Client: How does the starting design sit on its target, the DNA-binding protein HbbU?

Target: MARKTEKLTKAQIVENISQHCDLSKKDIQFVIDSFFSEVKRALVEGKTVELRGFGTFEIRVRKGRDRARNPKTGEIVKVEDHGVAVFRPGKELKDSVWNVRM

Starting minibinder: SEEEEIRRLREELFELADELFSFVSSRRGRSPETRQAFVFFAAALEVVAVTGNEELMRKFAALVRRLIESLSS

Folding the sequences together gives this model.
């Protein structure tokens, strides 16, 4: 019987970690929140965040255009250069999900 | 100096991360969820070692030392 896609929430992650360690849920929450805050700050500063055994977060700059036509209105507008956050899975993660059946 | 103390603290964070990765690699029969949580803590240490201020690095080091001590030996 195939399983449907389930969601794993932050609260469930915190609970799972707390089951087998001497850290309170509050401390685990602090680590998780601080981690994502630091990743965001690093990306805003233009840094790459490489996570061993998982993958890499980075910013790619998308080139803008001075005269782009809005396909819905026909107006000519300027599209500025802008950053796009991108995640690139590492080899281990790619291998781990290769055989996942949905 | 302050710069030297920060450098030593960063080295400590990377050493703790290596210790957690070593634990996970041993495959001690813990659930997949538990192993993934430890990979997360190791990743968090490495991020904070690069980006964090001294106060954050010290807090992370203290918490992860407690985590490592709580792992059954």

Consultant: Binder helix 2 lays F40, F41, A44 and V47 across a hydrophobic patch including target I17, V31 and F35. From helix 3, L56, F60 and L63 meet target F30. Binder D18 and E46 form salt bridges with target R52, and binder R66 with target D27. All structures and outcomes here are model predictions, untested by experiment.

Client: True or false: S70Y would cost the binder some predicted binding.

Consultant: True, weaker binding is predicted. Binder S70 rests against target D22, where a bulky ring may not fit. The variant has no reliable pose, so that remains an inference.

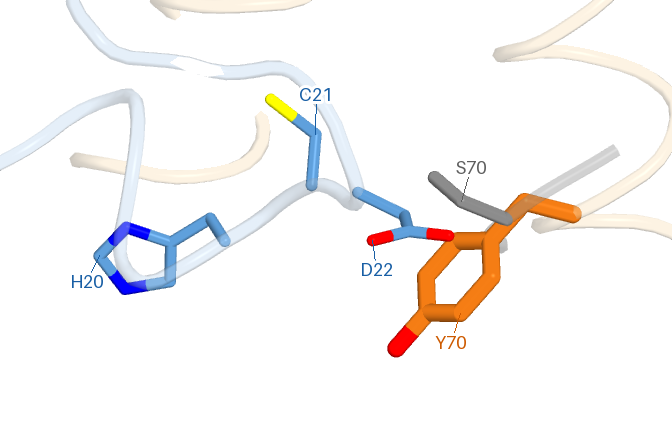
S70Y near target H20, C21 and D22, with the old side chain gray, the new orange and target residues blue. Each close-up shows one of several predicted models, with close polar atoms joined by dashes; a bond that most other predictions lack is treated as absent in the text.

Client: Suppose R30E, R66H and L67Y were present. Would it be a poorer binder?

Consultant: Yes, poorer in the prediction. Histidine probably cannot keep R66's salt bridge to target D27. Binder L67 only grazes target C21, and binder R30 has no stable contact. With the new pose uncertain, no single mutation can be blamed.

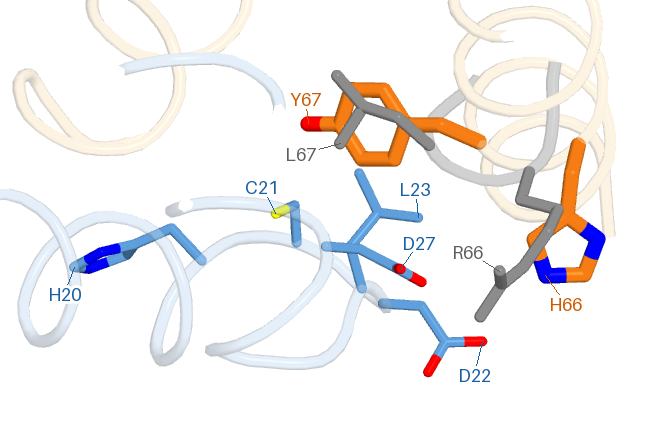
L67Y and R66H near target C21, L23 and D27.

Client: Is weaker binding predicted with F41E, A44P and L67F?

Consultant: Yes, much weaker binding is predicted, with no dependable pose. Glutamate brings charge where F41 meets hydrophobic target I17, L23 and V31, while proline may distort helix 2 beside target F35. Either could hurt, as could the larger residue at binder 67.

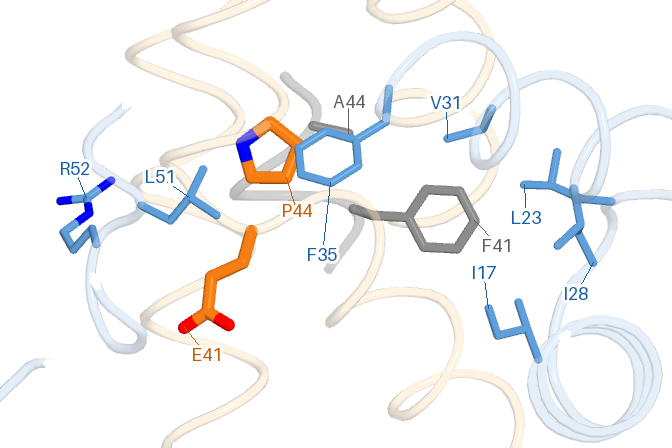
F41E and A44P, overlaid on the earlier pose, near target I17, V31 and F35.

Client: True or false: A37V would give up some predicted binding.

Consultant: False; it gains predicted binding and becomes the current lead. On helix 2, alanine hardly reaches target I17, whereas valine nestles against both I17 and C21, probably filling spare hydrophobic space.

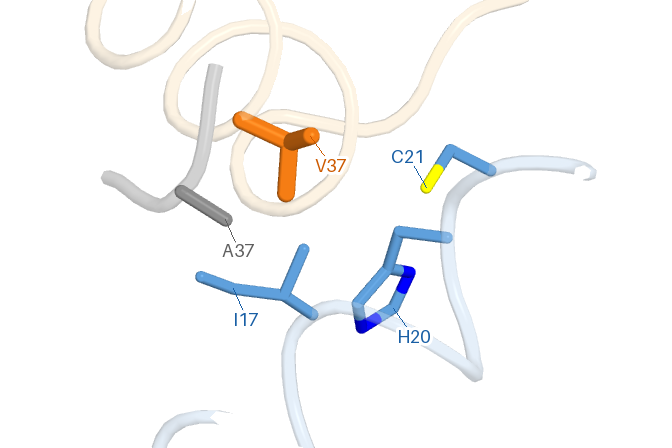
A37V beside target I17, H20 and C21.

Client: Suppose that lead carried F21Y, A43F and A44I. Would it bind more poorly?

Consultant: Yes, far more poorly, the model suggests. Binder F21 leans on target R52, A43 skims target F35 and L51, and A44 sits against F35. Enlarging both alanines may crowd the interface, though no trustworthy pose emerges to show it.

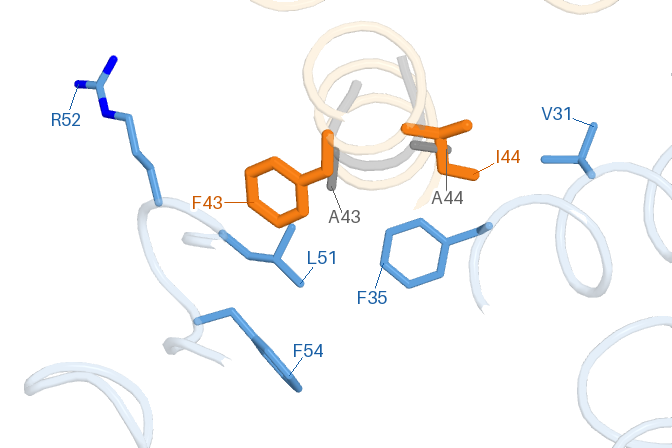
A43F and A44I near target F35, L51 and R52.

Client: Would one expect E46H, N53I and R66Y to weaken binding?

Consultant: Yes, a large loss is expected. The charges pairing with target R52 and D27 disappear, and binder N53, which brushes target R41, turns hydrophobic. The pose is unresolved, leaving each mutation's share unknown.

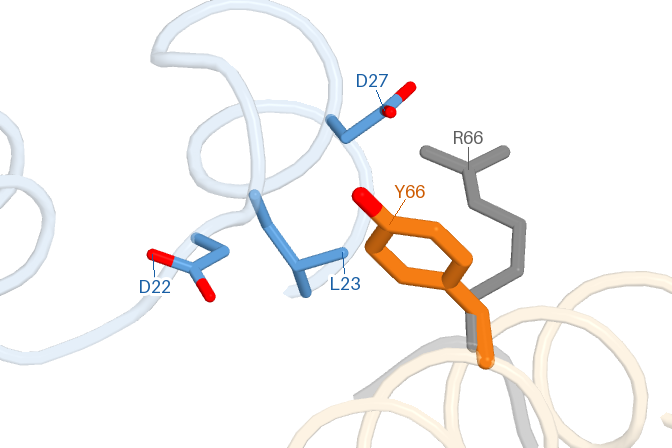
R66Y, overlaid on the earlier pose, near target D22, L23 and D27.

Client: True or false: S25D, A43N and K59R would cost predicted binding.

Consultant: False; the predicted gain is large, making this the current lead. Binder N43 settles against target L51 and hydrogen-bonds to the backbone of R52. Binder R59 keeps lysine's contact with target F30, and position 25 still has no stable partner. Elsewhere, binder V37 gains target H20 and binder F41 gains C21, while binder D18 loses its salt bridge. The new hydrogen bond is a plausible cause, but this step doesn't isolate it.

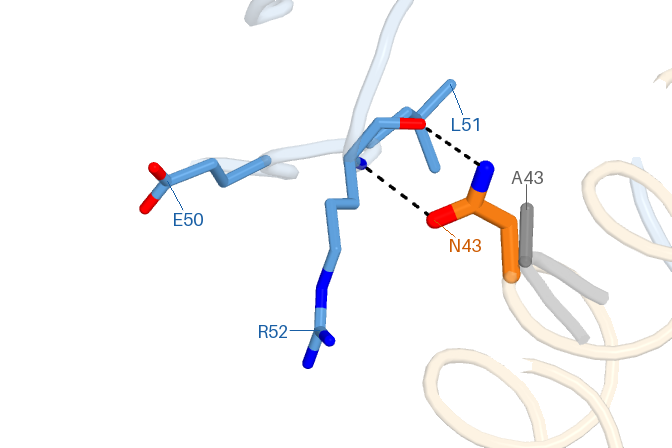
A43N beside target E50, L51 and R52.

Client: Suppose we add T51S, G52D and I68A. Is the binder poorer?

Consultant: No, it is predicted to be about as good, and the current lead stands. Binder S51 still touches target E38, but the hydrogen bonds from binder 51 and 52 to target E38 and R41 vanish, apparently at little cost. Binder 68 has no lasting contact either way.

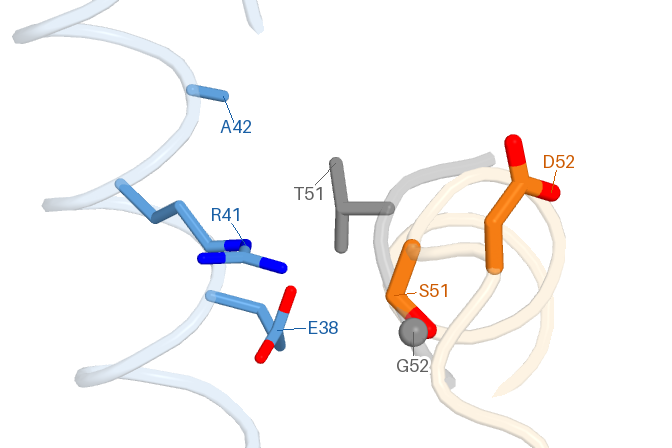
T51S and G52D near target E38, R41 and A42.

Client: Would one expect V50G to bind less well than the current lead?

Consultant: No, comparable binding is expected, so it isn't adopted. Neither residue at this helix 2 position engages the target, which may explain the tolerance, although binder F41 loses touch with target C21.

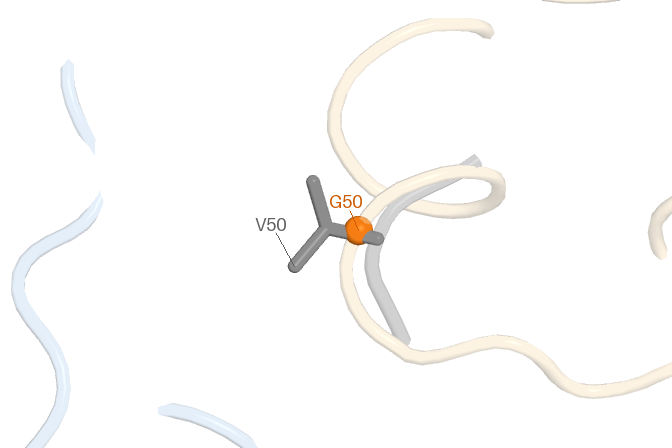
V50G, with no target residue close enough to draw.

Client: True or false: V37T, T51S and L56K would sacrifice predicted binding.

Consultant: False; predicted binding is retained, and the lead stays. Binder T37 only skims target I17 and H20, and S51 again drops threonine's hydrogen bonds. Binder K56 leaves target F30 for S34 and forms a salt bridge with E38, which might compensate.

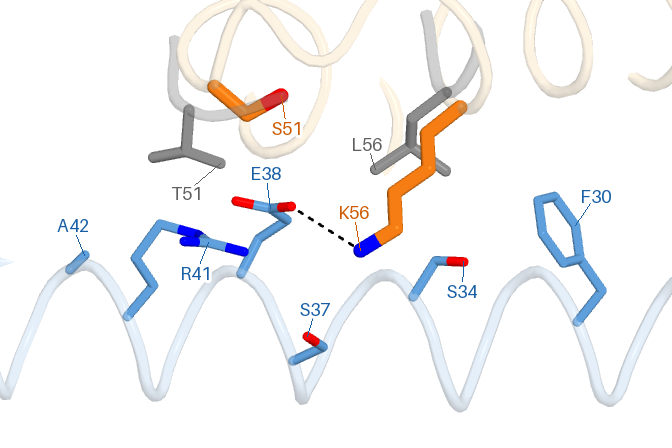
L56K and T51S near target F30, S34 and E38.

Client: Suppose F38L, L56I and L67M were present. Would binding suffer?

Consultant: No, modelled binding is similar, so the lead is unchanged. Binder 38 loses a faint contact with target H20. Binder I56 leaves target F30 and merely brushes S34 and E38, while M67 keeps leucine's contact with target C21. Leucine at 56 seems replaceable even without a new salt bridge.

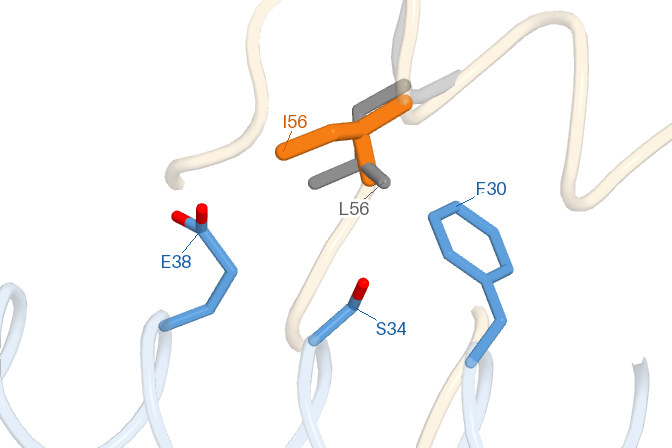
L56I near target F30, S34 and E38.

Client: Is weaker binding expected with N43D, A44G and F60Y?

Consultant: Yes, far weaker binding is expected. Binder D43 still meets target L51 but lacks asparagine's side-chain donor, and the hydrogen bond to target R52 goes. Glycine at 44 scarcely reaches target F35 and may loosen the helix. Binder Y60 keeps target V31 but loses F30 and S34. Any of these could contribute.

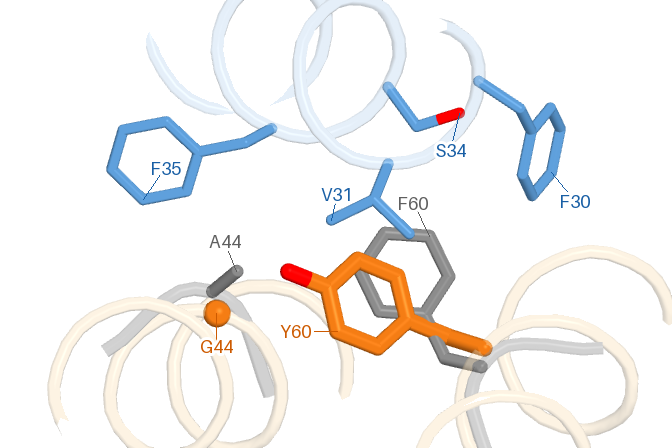
F60Y and A44G near target F30, V31, S34 and F35.

Client: True or false: T51S alone would cost predicted binding.

Consultant: False; binding holds in the prediction, and the lead keeps threonine. Serine stays against target E38 without the hydrogen bond to E38 or the backbone link to target R41, suggesting these add little.

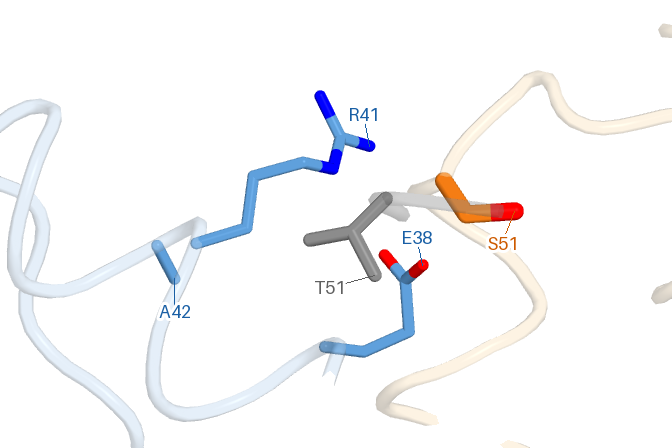
T51S beside target E38, R41 and A42.

Client: Suppose E46D were present. Would that make a poorer binder?

Consultant: No, computed binding is about the same, and E46 stays. The shorter aspartate loses the salt bridge to target R52, so that pairing appears dispensable here.

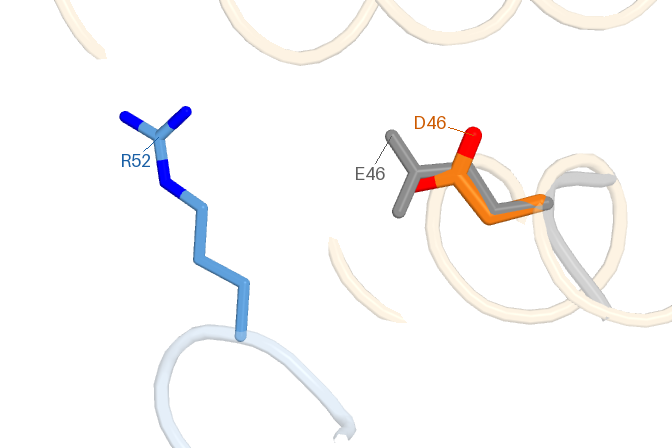
E46D near target R52.

Client: Is weaker binding predicted with F21H, V37F and L67M?

Consultant: Yes, weaker binding is predicted. Binder H21 still lies against target R52, F37 adds target N16 to I17 and H20, and M67 adds target L23 to C21. These contacts don't explain the loss. M67 appeared earlier without evident harm, so suspicion falls on the other two mutations.

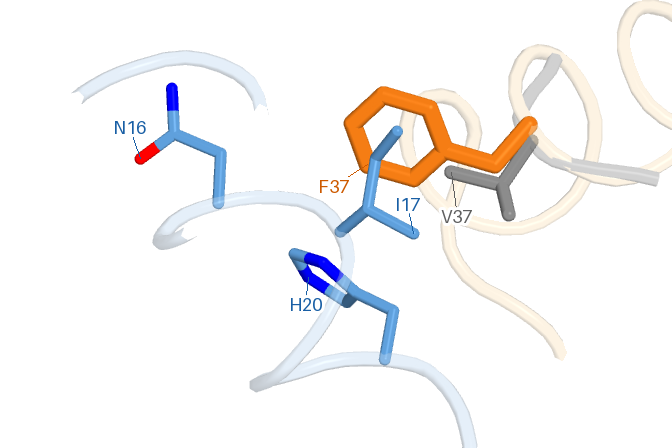
V37F beside target N16, I17 and H20.

Client: True or false: G52D alone would lose some predicted binding.

Consultant: False; predicted binding is retained, without displacing the lead. This loop glycine's backbone hydrogen bond to target E38 disappears and aspartate finds no stable partner, so the bond seems optional.

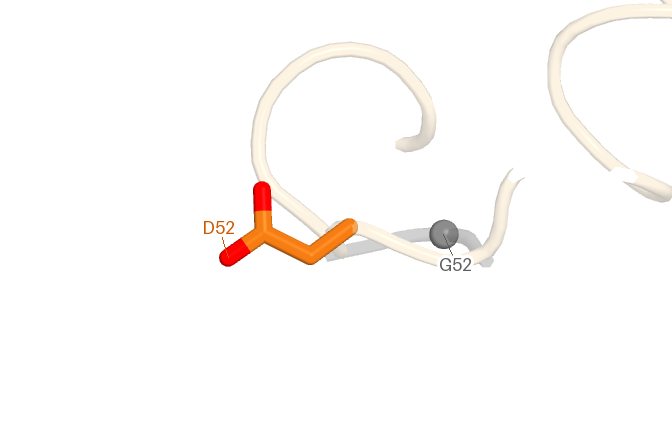
G52D, with the old binder overlaid on the new pose and no target residue close enough to draw.

Client: Which design comes out best overall?

Consultant: The one carrying S25D, A37V, A43N and K59R, with a confidently modelled interface and far better predicted binding than the start.

Final design: SEEEEIRRLREELFELADELFSFVDSRRGRSPETRQVFVFFANALEVVAVTGNEELMRRFAALVRRLIESLSS

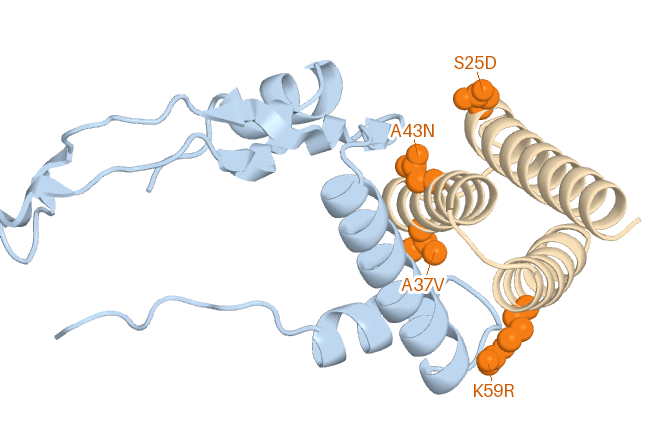
The final complex, with the target pale blue, the binder pale orange and side chains differing from the start as orange spheres.

Client: What does this target want from a binder?

Consultant: The predictions favor a hydrophobic core, with binder F40, F41 and F60 covering target I17, F30, V31 and F35, and a small alanine at binder 44 against F35. Valine at binder 37, beside target I17 and H20, is the one gain shown in isolation. They also favor asparagine at binder 43, donating a hydrogen bond to target R52's backbone, though that evidence comes from combined mutations.

Binder 46, 50, 51, 52 and 56 accept some substitutions, even ones that remove polar contacts. The predictions argue against tyrosine at binder 70. On the weaker evidence of grouped changes, they also favor avoiding charge at 41, proline, glycine or bulk at 44, tyrosine at 60, and aromatic rings at 37, 43, 66 and 67.